User: The target is the peptidase M10 metallopeptidase domain-containing protein from Thermobaculum terrenum.

Target sequence: MIYLNYTRYGGAVSHADSTWSSLGKVNIYPKPSNSSNWNLTINEYNQNDGLCGKYALGEIKLNVYYFANYNDWNRKSCVSHEFGHALGIGDHDEEYNCIALLYKVVGCFISPQSHDKKDYYDRWQ

Starting minibinder: QSILEQLMTAFNEKKRAEPGKSNREIVKEVVDAFIKQGKITEKEGKDYFAEMVDIAKNRMKIQ

Nothing here is measured in a lab; all structures and outcomes are computed.

The first design is E5S+I55F. The binder's Glu5 touches target Trp73 and Ile110 and hydrogen-bonds to Ser111, while its Ile55 rests on Trp73. Is the variant predicted to hold on as well as before?

Advisor: No, far less well. No reliable bound arrangement emerges, so the new contacts are unknown and neither replacement can be singled out. The starting design remains the template, the best so far.

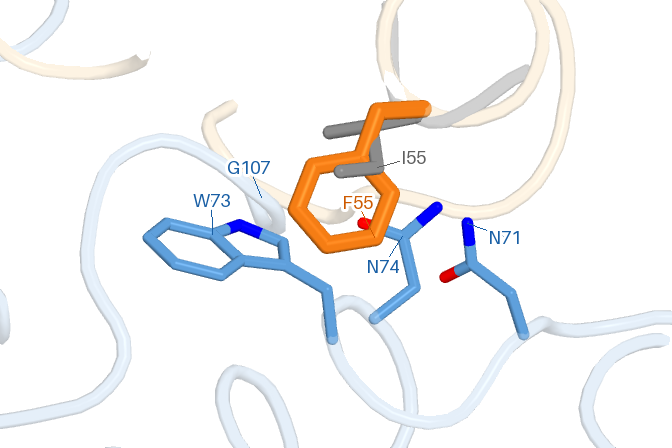
I55F laid onto the earlier pose near target Trp73 and Asn74, with the old side chain gray, the new one orange and target residues blue. These views use one predicted model apiece and draw its polar contacts as dashes; the text follows the consensus of the predictions, so the two can differ.

User: Binder Leu4 also leans on target Trp73, beside Glu5 in the first helix. What happens to predicted binding with L4F+E5Q?

Advisor: It probably deteriorates sharply. Again the binder has no dependable placement. A bulkier residue 4 or the lost charge at 5 could be responsible.

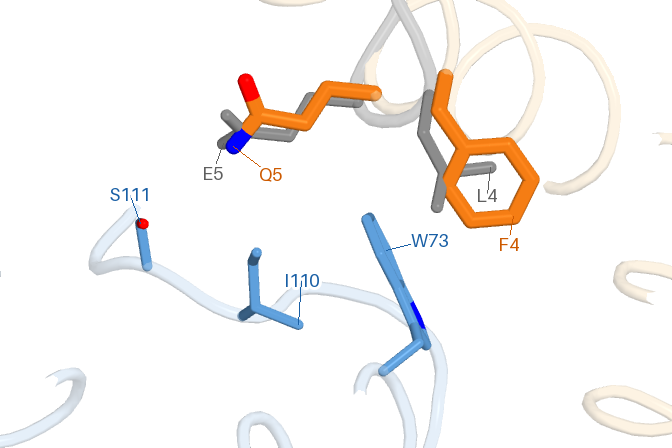
L4F+E5Q near target Trp73, Ile110 and Ser111.

User: In the binder's tail, Met60 touches target Cys52, Tyr66 and Tyr70, while Lys61 only grazes Gly50 through Cys52 and Lys104. Predict which way M60N+K61R shifts affinity.

Advisor: Upward; affinity likely rises greatly, and this becomes the template. Asn60 hydrogen-bonds to target Tyr70, keeping Tyr66 contact and a backbone bond to Val106. Arg61 touches Leu51 and pairs its backbone with Gly50 and Cys52, and binder Gln63 gains a backbone bond to target Tyr55. Despite some lost packing nearby, the tail seems better anchored, though the credit can't be divided.

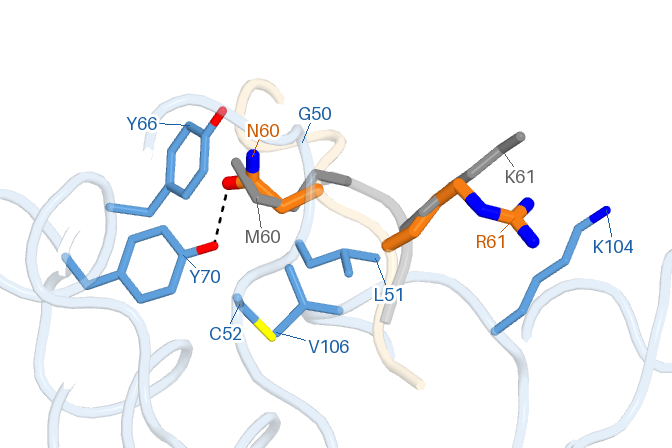
M60N+K61R near target Gly50, Cys52, Tyr66 and Tyr70.

User: Ile55, in the binder's third helix, sits against target Trp73 and Gly107. Suppose I55L were present. Would you expect a poorer binder?

Advisor: Yes, a far poorer one, with no trustworthy modelled complex. Leucine is as large and oily as isoleucine but branches differently, which suggests that exact shape matters here.

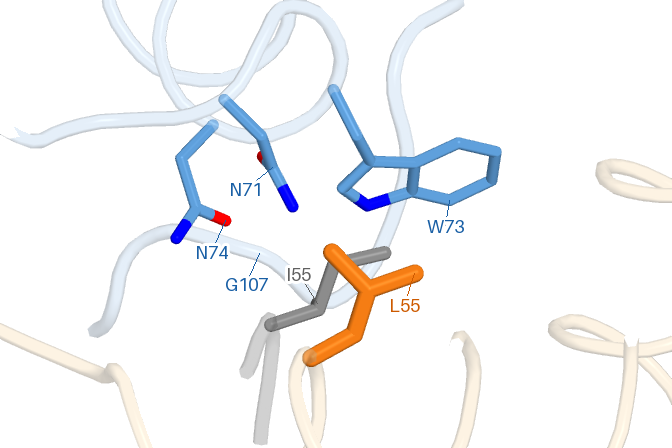
I55L near target Trp73 and Gly107.

User: Binder Arg16 hydrogen-bonds to the backbone of target Cys98 and touches Ile99; Glu5 still reaches Ile110 and Ser111. Does E5A+R16N weaken the predicted interaction?

Advisor: Yes, it weakens it. Ala5 retains only target Trp73. Asn16 loses Ile99 but bonds to the backbone of Asn97 and Cys98, and binder Asn12 picks up target Phe109. Either shortened side chain could account for the decline.

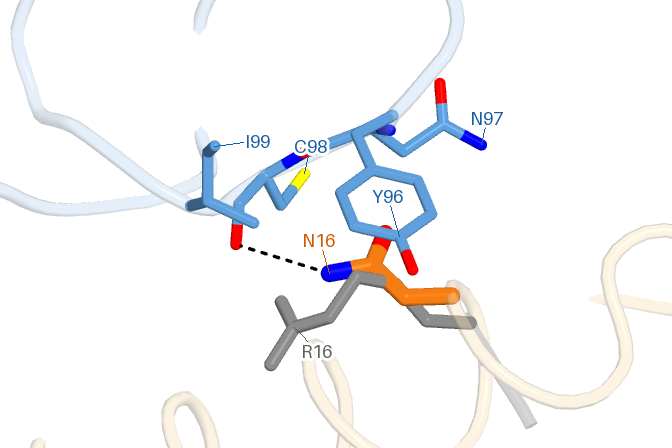
R16N near target Asn97, Cys98 and Ile99.

User: With E5V alone replacing that glutamate, is the binder predicted to hold on as well?

Advisor: No, less well. Val5 touches target Trp73 but neither Ile110 nor Ser111. Valine is short and cannot accept the serine's hydrogen bond, which likely explains the cost.

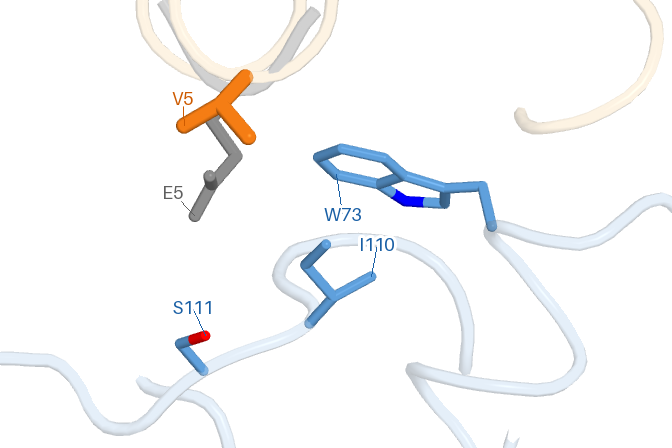
E5V near target Trp73, Ile110 and Ser111.

User: What happens to predicted binding when E5F puts a ring in Glu5's place by target Trp73?

Advisor: It probably deteriorates severely. Phe5 meets target Trp73 and Phe109 but gives up Ile110 and Ser111, and the distant backbone bond from binder Gln63 to target Tyr55 disappears. Aromatic contact apparently cannot substitute for glutamate's polar tip.

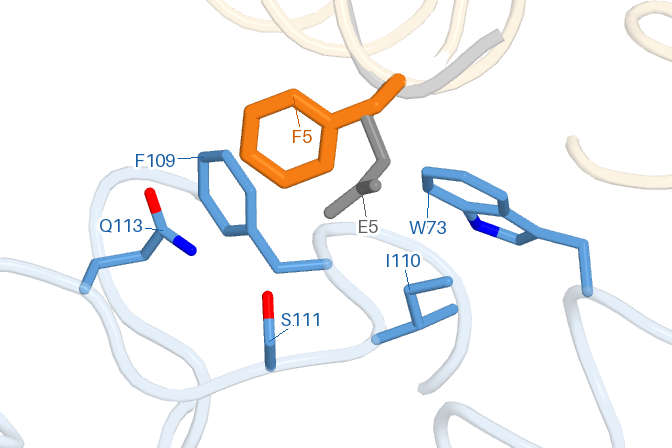
E5F near target Trp73, Phe109 and Ser111.

User: Binder Asp54 hydrogen-bonds to target Asn71, and binder Asn58 lies against target Tyr70. Which way does D54R+N58K shift affinity?

Advisor: Downward; affinity likely drops steeply, and no convincing complex forms. Long, positive side chains may fit poorly where short polar ones sat, but their separate effects are unknown.

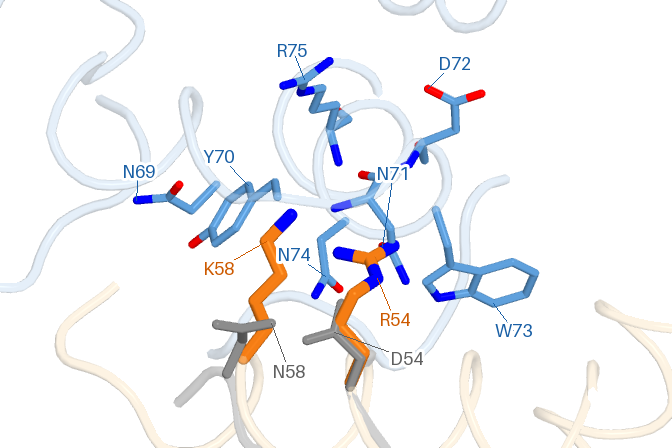
D54R+N58K laid onto the earlier pose near target Tyr70 and Asn71.

User: The binder's last residue, Gln63, touches target Lys54 and pairs its backbone with Gly53 and Tyr55. Would Q63Y be expected to make a poorer binder?

Advisor: Yes, a poorer one. Tyr63 keeps those contacts and adds target Leu51, so the contacts don't explain the decline.

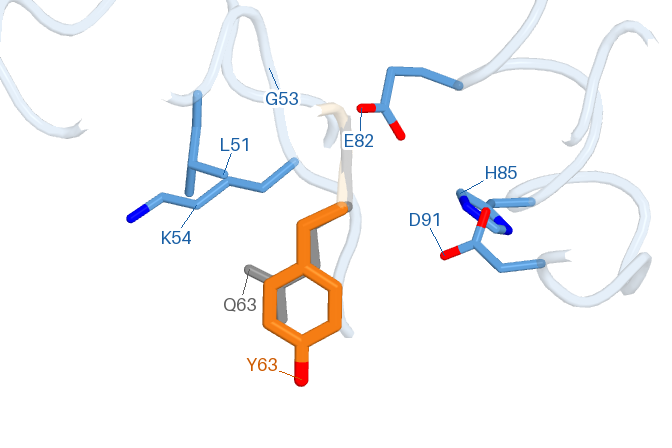
Q63Y near target Leu51, Gly53 and Lys54.

User: Binder Arg16 reaches target Cys98 and Ile99, while binder Arg61 touches target Leu51 and bonds to Gly50 and Cys52. Does R16V+R61Q weaken the modelled interaction?

Advisor: Yes, greatly. Val16 merely brushes target Asn97, and Gln61 keeps its backbone bonds but loses Leu51. Valine's inability to hydrogen-bond to the target loop is a plausible cause, though it isn't isolated.

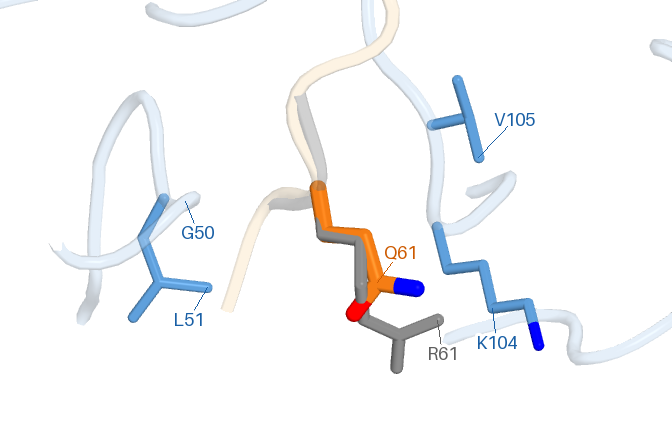
R61Q near target Gly50 and Leu51.

User: Glu51, in the binder's third helix, hardly reaches target Asn71. Is the E51Q variant predicted to hold on as well?

Advisor: Yes, about as well. Gln51 makes a backbone hydrogen bond to Asn71, but the charge at this peripheral position seems to matter little. The template keeps Glu51.

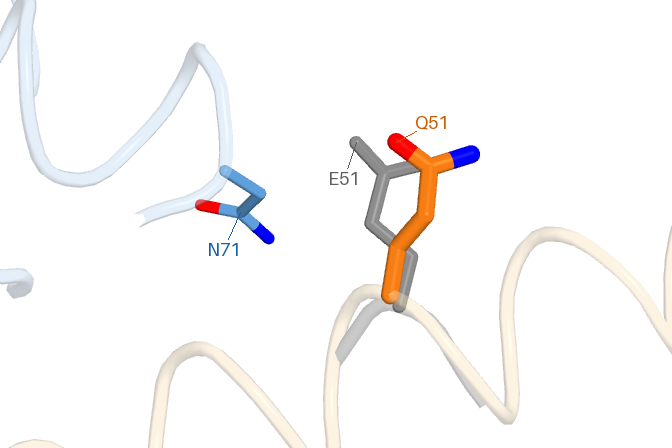
E51Q beside target Asn71.

User: Binder Ile55 meets target Trp73 and Gly107, and binder Arg61 runs along target Gly50 to Cys52. What happens to predicted binding with I55Y+R61W?

Advisor: It probably deteriorates drastically, leaving the binder's position uncertain. Tyr55 is suspect, since even leucine fares badly there, but Trp61 may contribute.

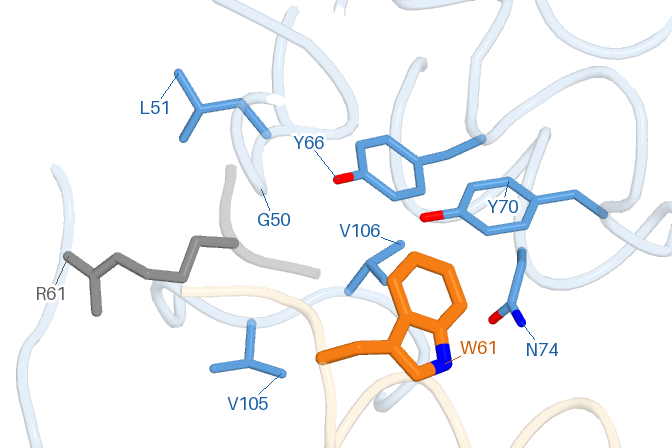
R61W laid onto the earlier pose near target Gly50, Leu51 and Val106.

User: Predict how affinity shifts when I55D alone replaces that isoleucine against target Trp73.

Advisor: Downward; it likely falls a long way, without a credible bound structure. Aspartate would put a charge where a hydrocarbon covers the tryptophan, presumably a poor exchange.

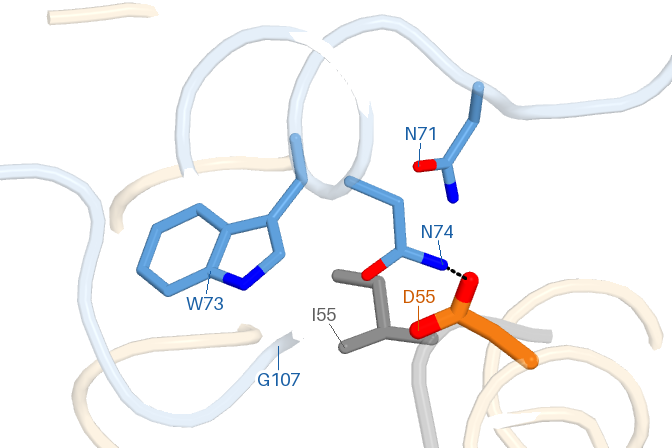
I55D near target Trp73, Asn74 and Gly107.

User: Binder Met8 rests on target Trp73. Binder Asn12 touches target Cys98 and Cys108, hydrogen-bonding to the latter's backbone. Would M8F+N12W be expected to make a poorer binder?

Advisor: Yes, much poorer. Both new residues keep the old partners, while binder Ile55 trades target Gly107 for Asn71. The added bulk may nudge the helices out of place, but the contacts offer no clear explanation.

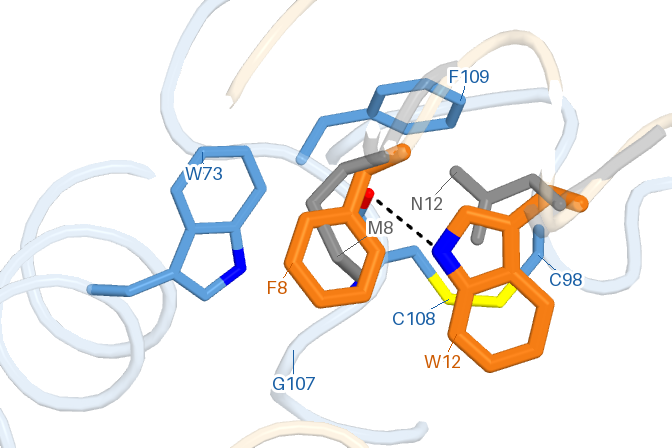
M8F+N12W near target Trp73, Cys98 and Cys108.

User: Binder Asn60 touches target Tyr66 and hydrogen-bonds to Tyr70 and, through its backbone, Val106. Does N60Q weaken the predicted interaction?

Advisor: No, the interaction tightens, and this becomes the template. Gln60 keeps those bonds and also nestles against target Gly50, Cys52 and Tyr70. Its extra methylene seems to combine methionine's reach with asparagine's hydrogen bonding.

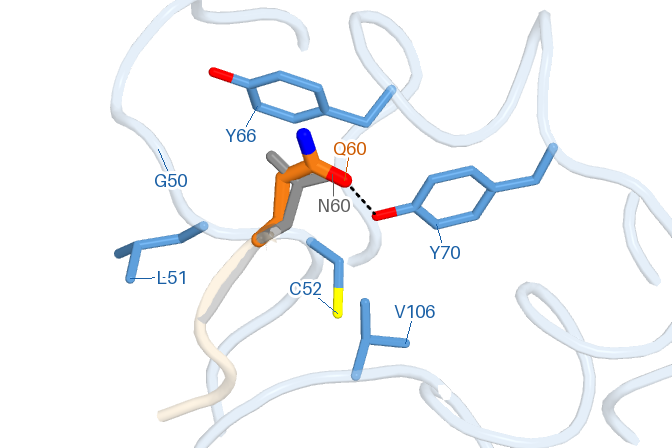
N60Q near target Gly50, Cys52, Tyr66 and Tyr70.

User: Binder Glu5 contacts target Trp73, Ile110 and Ser111, and binder Arg16 now engages target Asn97 through Ile99. Is the E5L+R16S variant predicted to hold on as well?

Advisor: No, far less well. Leu5 keeps only Trp73, and Ser16 makes no lasting target contact. The first helix loses polar anchors at both ends, and both losses may count.

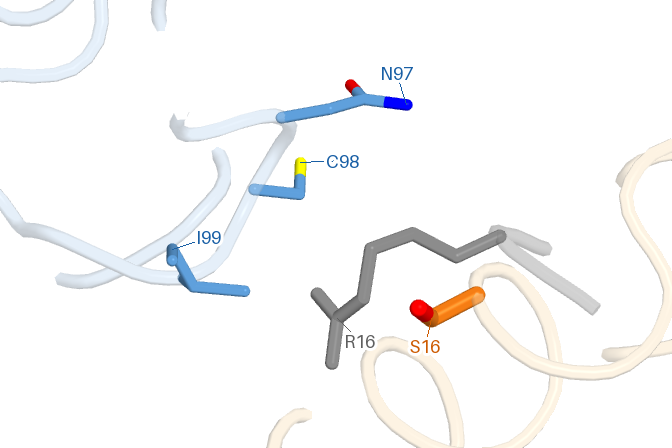
R16S near target Asn97, Cys98 and Ile99.

User: Binder Asn12 touches target Cys98 and bonds to Cys108's backbone; binder Arg61 pairs with target Gly50 and Cys52. What happens to predicted binding with N12W+R61K?

Advisor: It probably stays level, so the template stands. Trp12 touches target Cys98, Gly107 and Cys108, now bonding to Gly107's backbone, while binder Ile55 loses Gly107. Lys61 keeps the backbone pairing. Tryptophan seems tolerable at 12, which casts suspicion on Phe8, or the combination, in M8F+N12W.

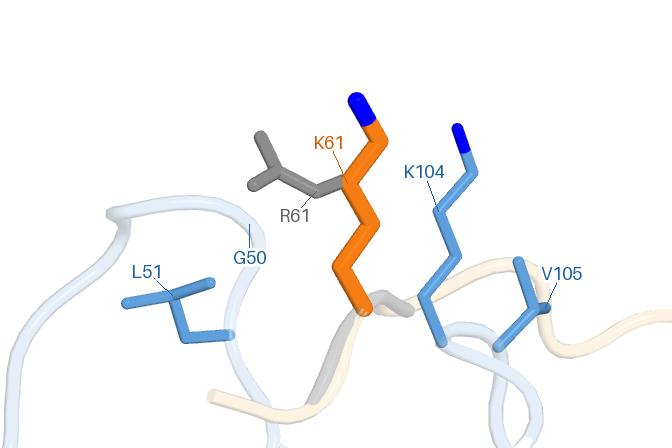
R61K near target Gly50 and Leu51.

User: Which design is best overall, and what does this target want?

Advisor: The best carries M60Q+K61R relative to the start. It is predicted to bind far better, with a confidently modelled interface.

Final sequence: QSILEQLMTAFNEKKRAEPGKSNREIVKEVVDAFIKQGKITEKEGKDYFAEMVDIAKNRQRIQ

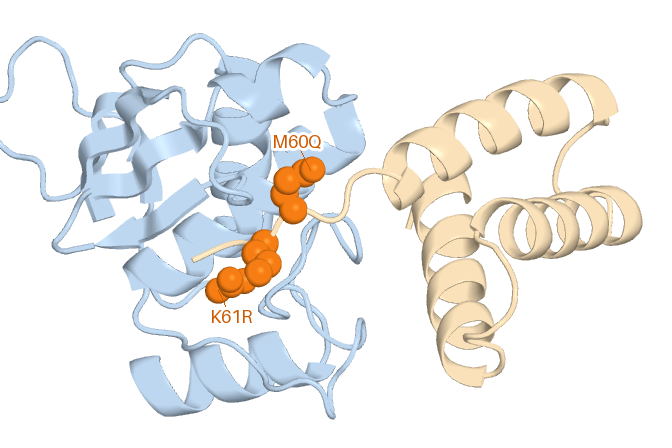
The final complex, with the target pale blue, the binder pale orange and the changed side chains as orange spheres.

The predictions favor a binder that surrounds target Trp73 with hydrophobic Leu4, Met8 and especially Ile55, where even leucine is a poor substitute. On the first helix, they favor Glu5 reaching target Ser111 and a long hydrogen-bond donor, Arg16, reaching the backbone of target Asn97 and Cys98. Short polar Asp54 and Asn58 suit target Asn71 and Tyr70.

In the tail, they favor a long, neutral amide, Gln60, against target Tyr66 and Tyr70, with residues 60 to 63 pairing backbone to backbone with the target. Ile62 sits against target Cys78, His81 and Glu82, though no replacement tests it. Binder positions 12 and 51 look more permissive, and arginine or lysine seems acceptable at 61.

The predictions argue against hydrophobic replacements at 5, any tested change at 55, and tyrosine at 63. On evidence from paired replacements only, they also discourage rings at 4 or 8, short side chains at 16, and positive charges at 54 and 58.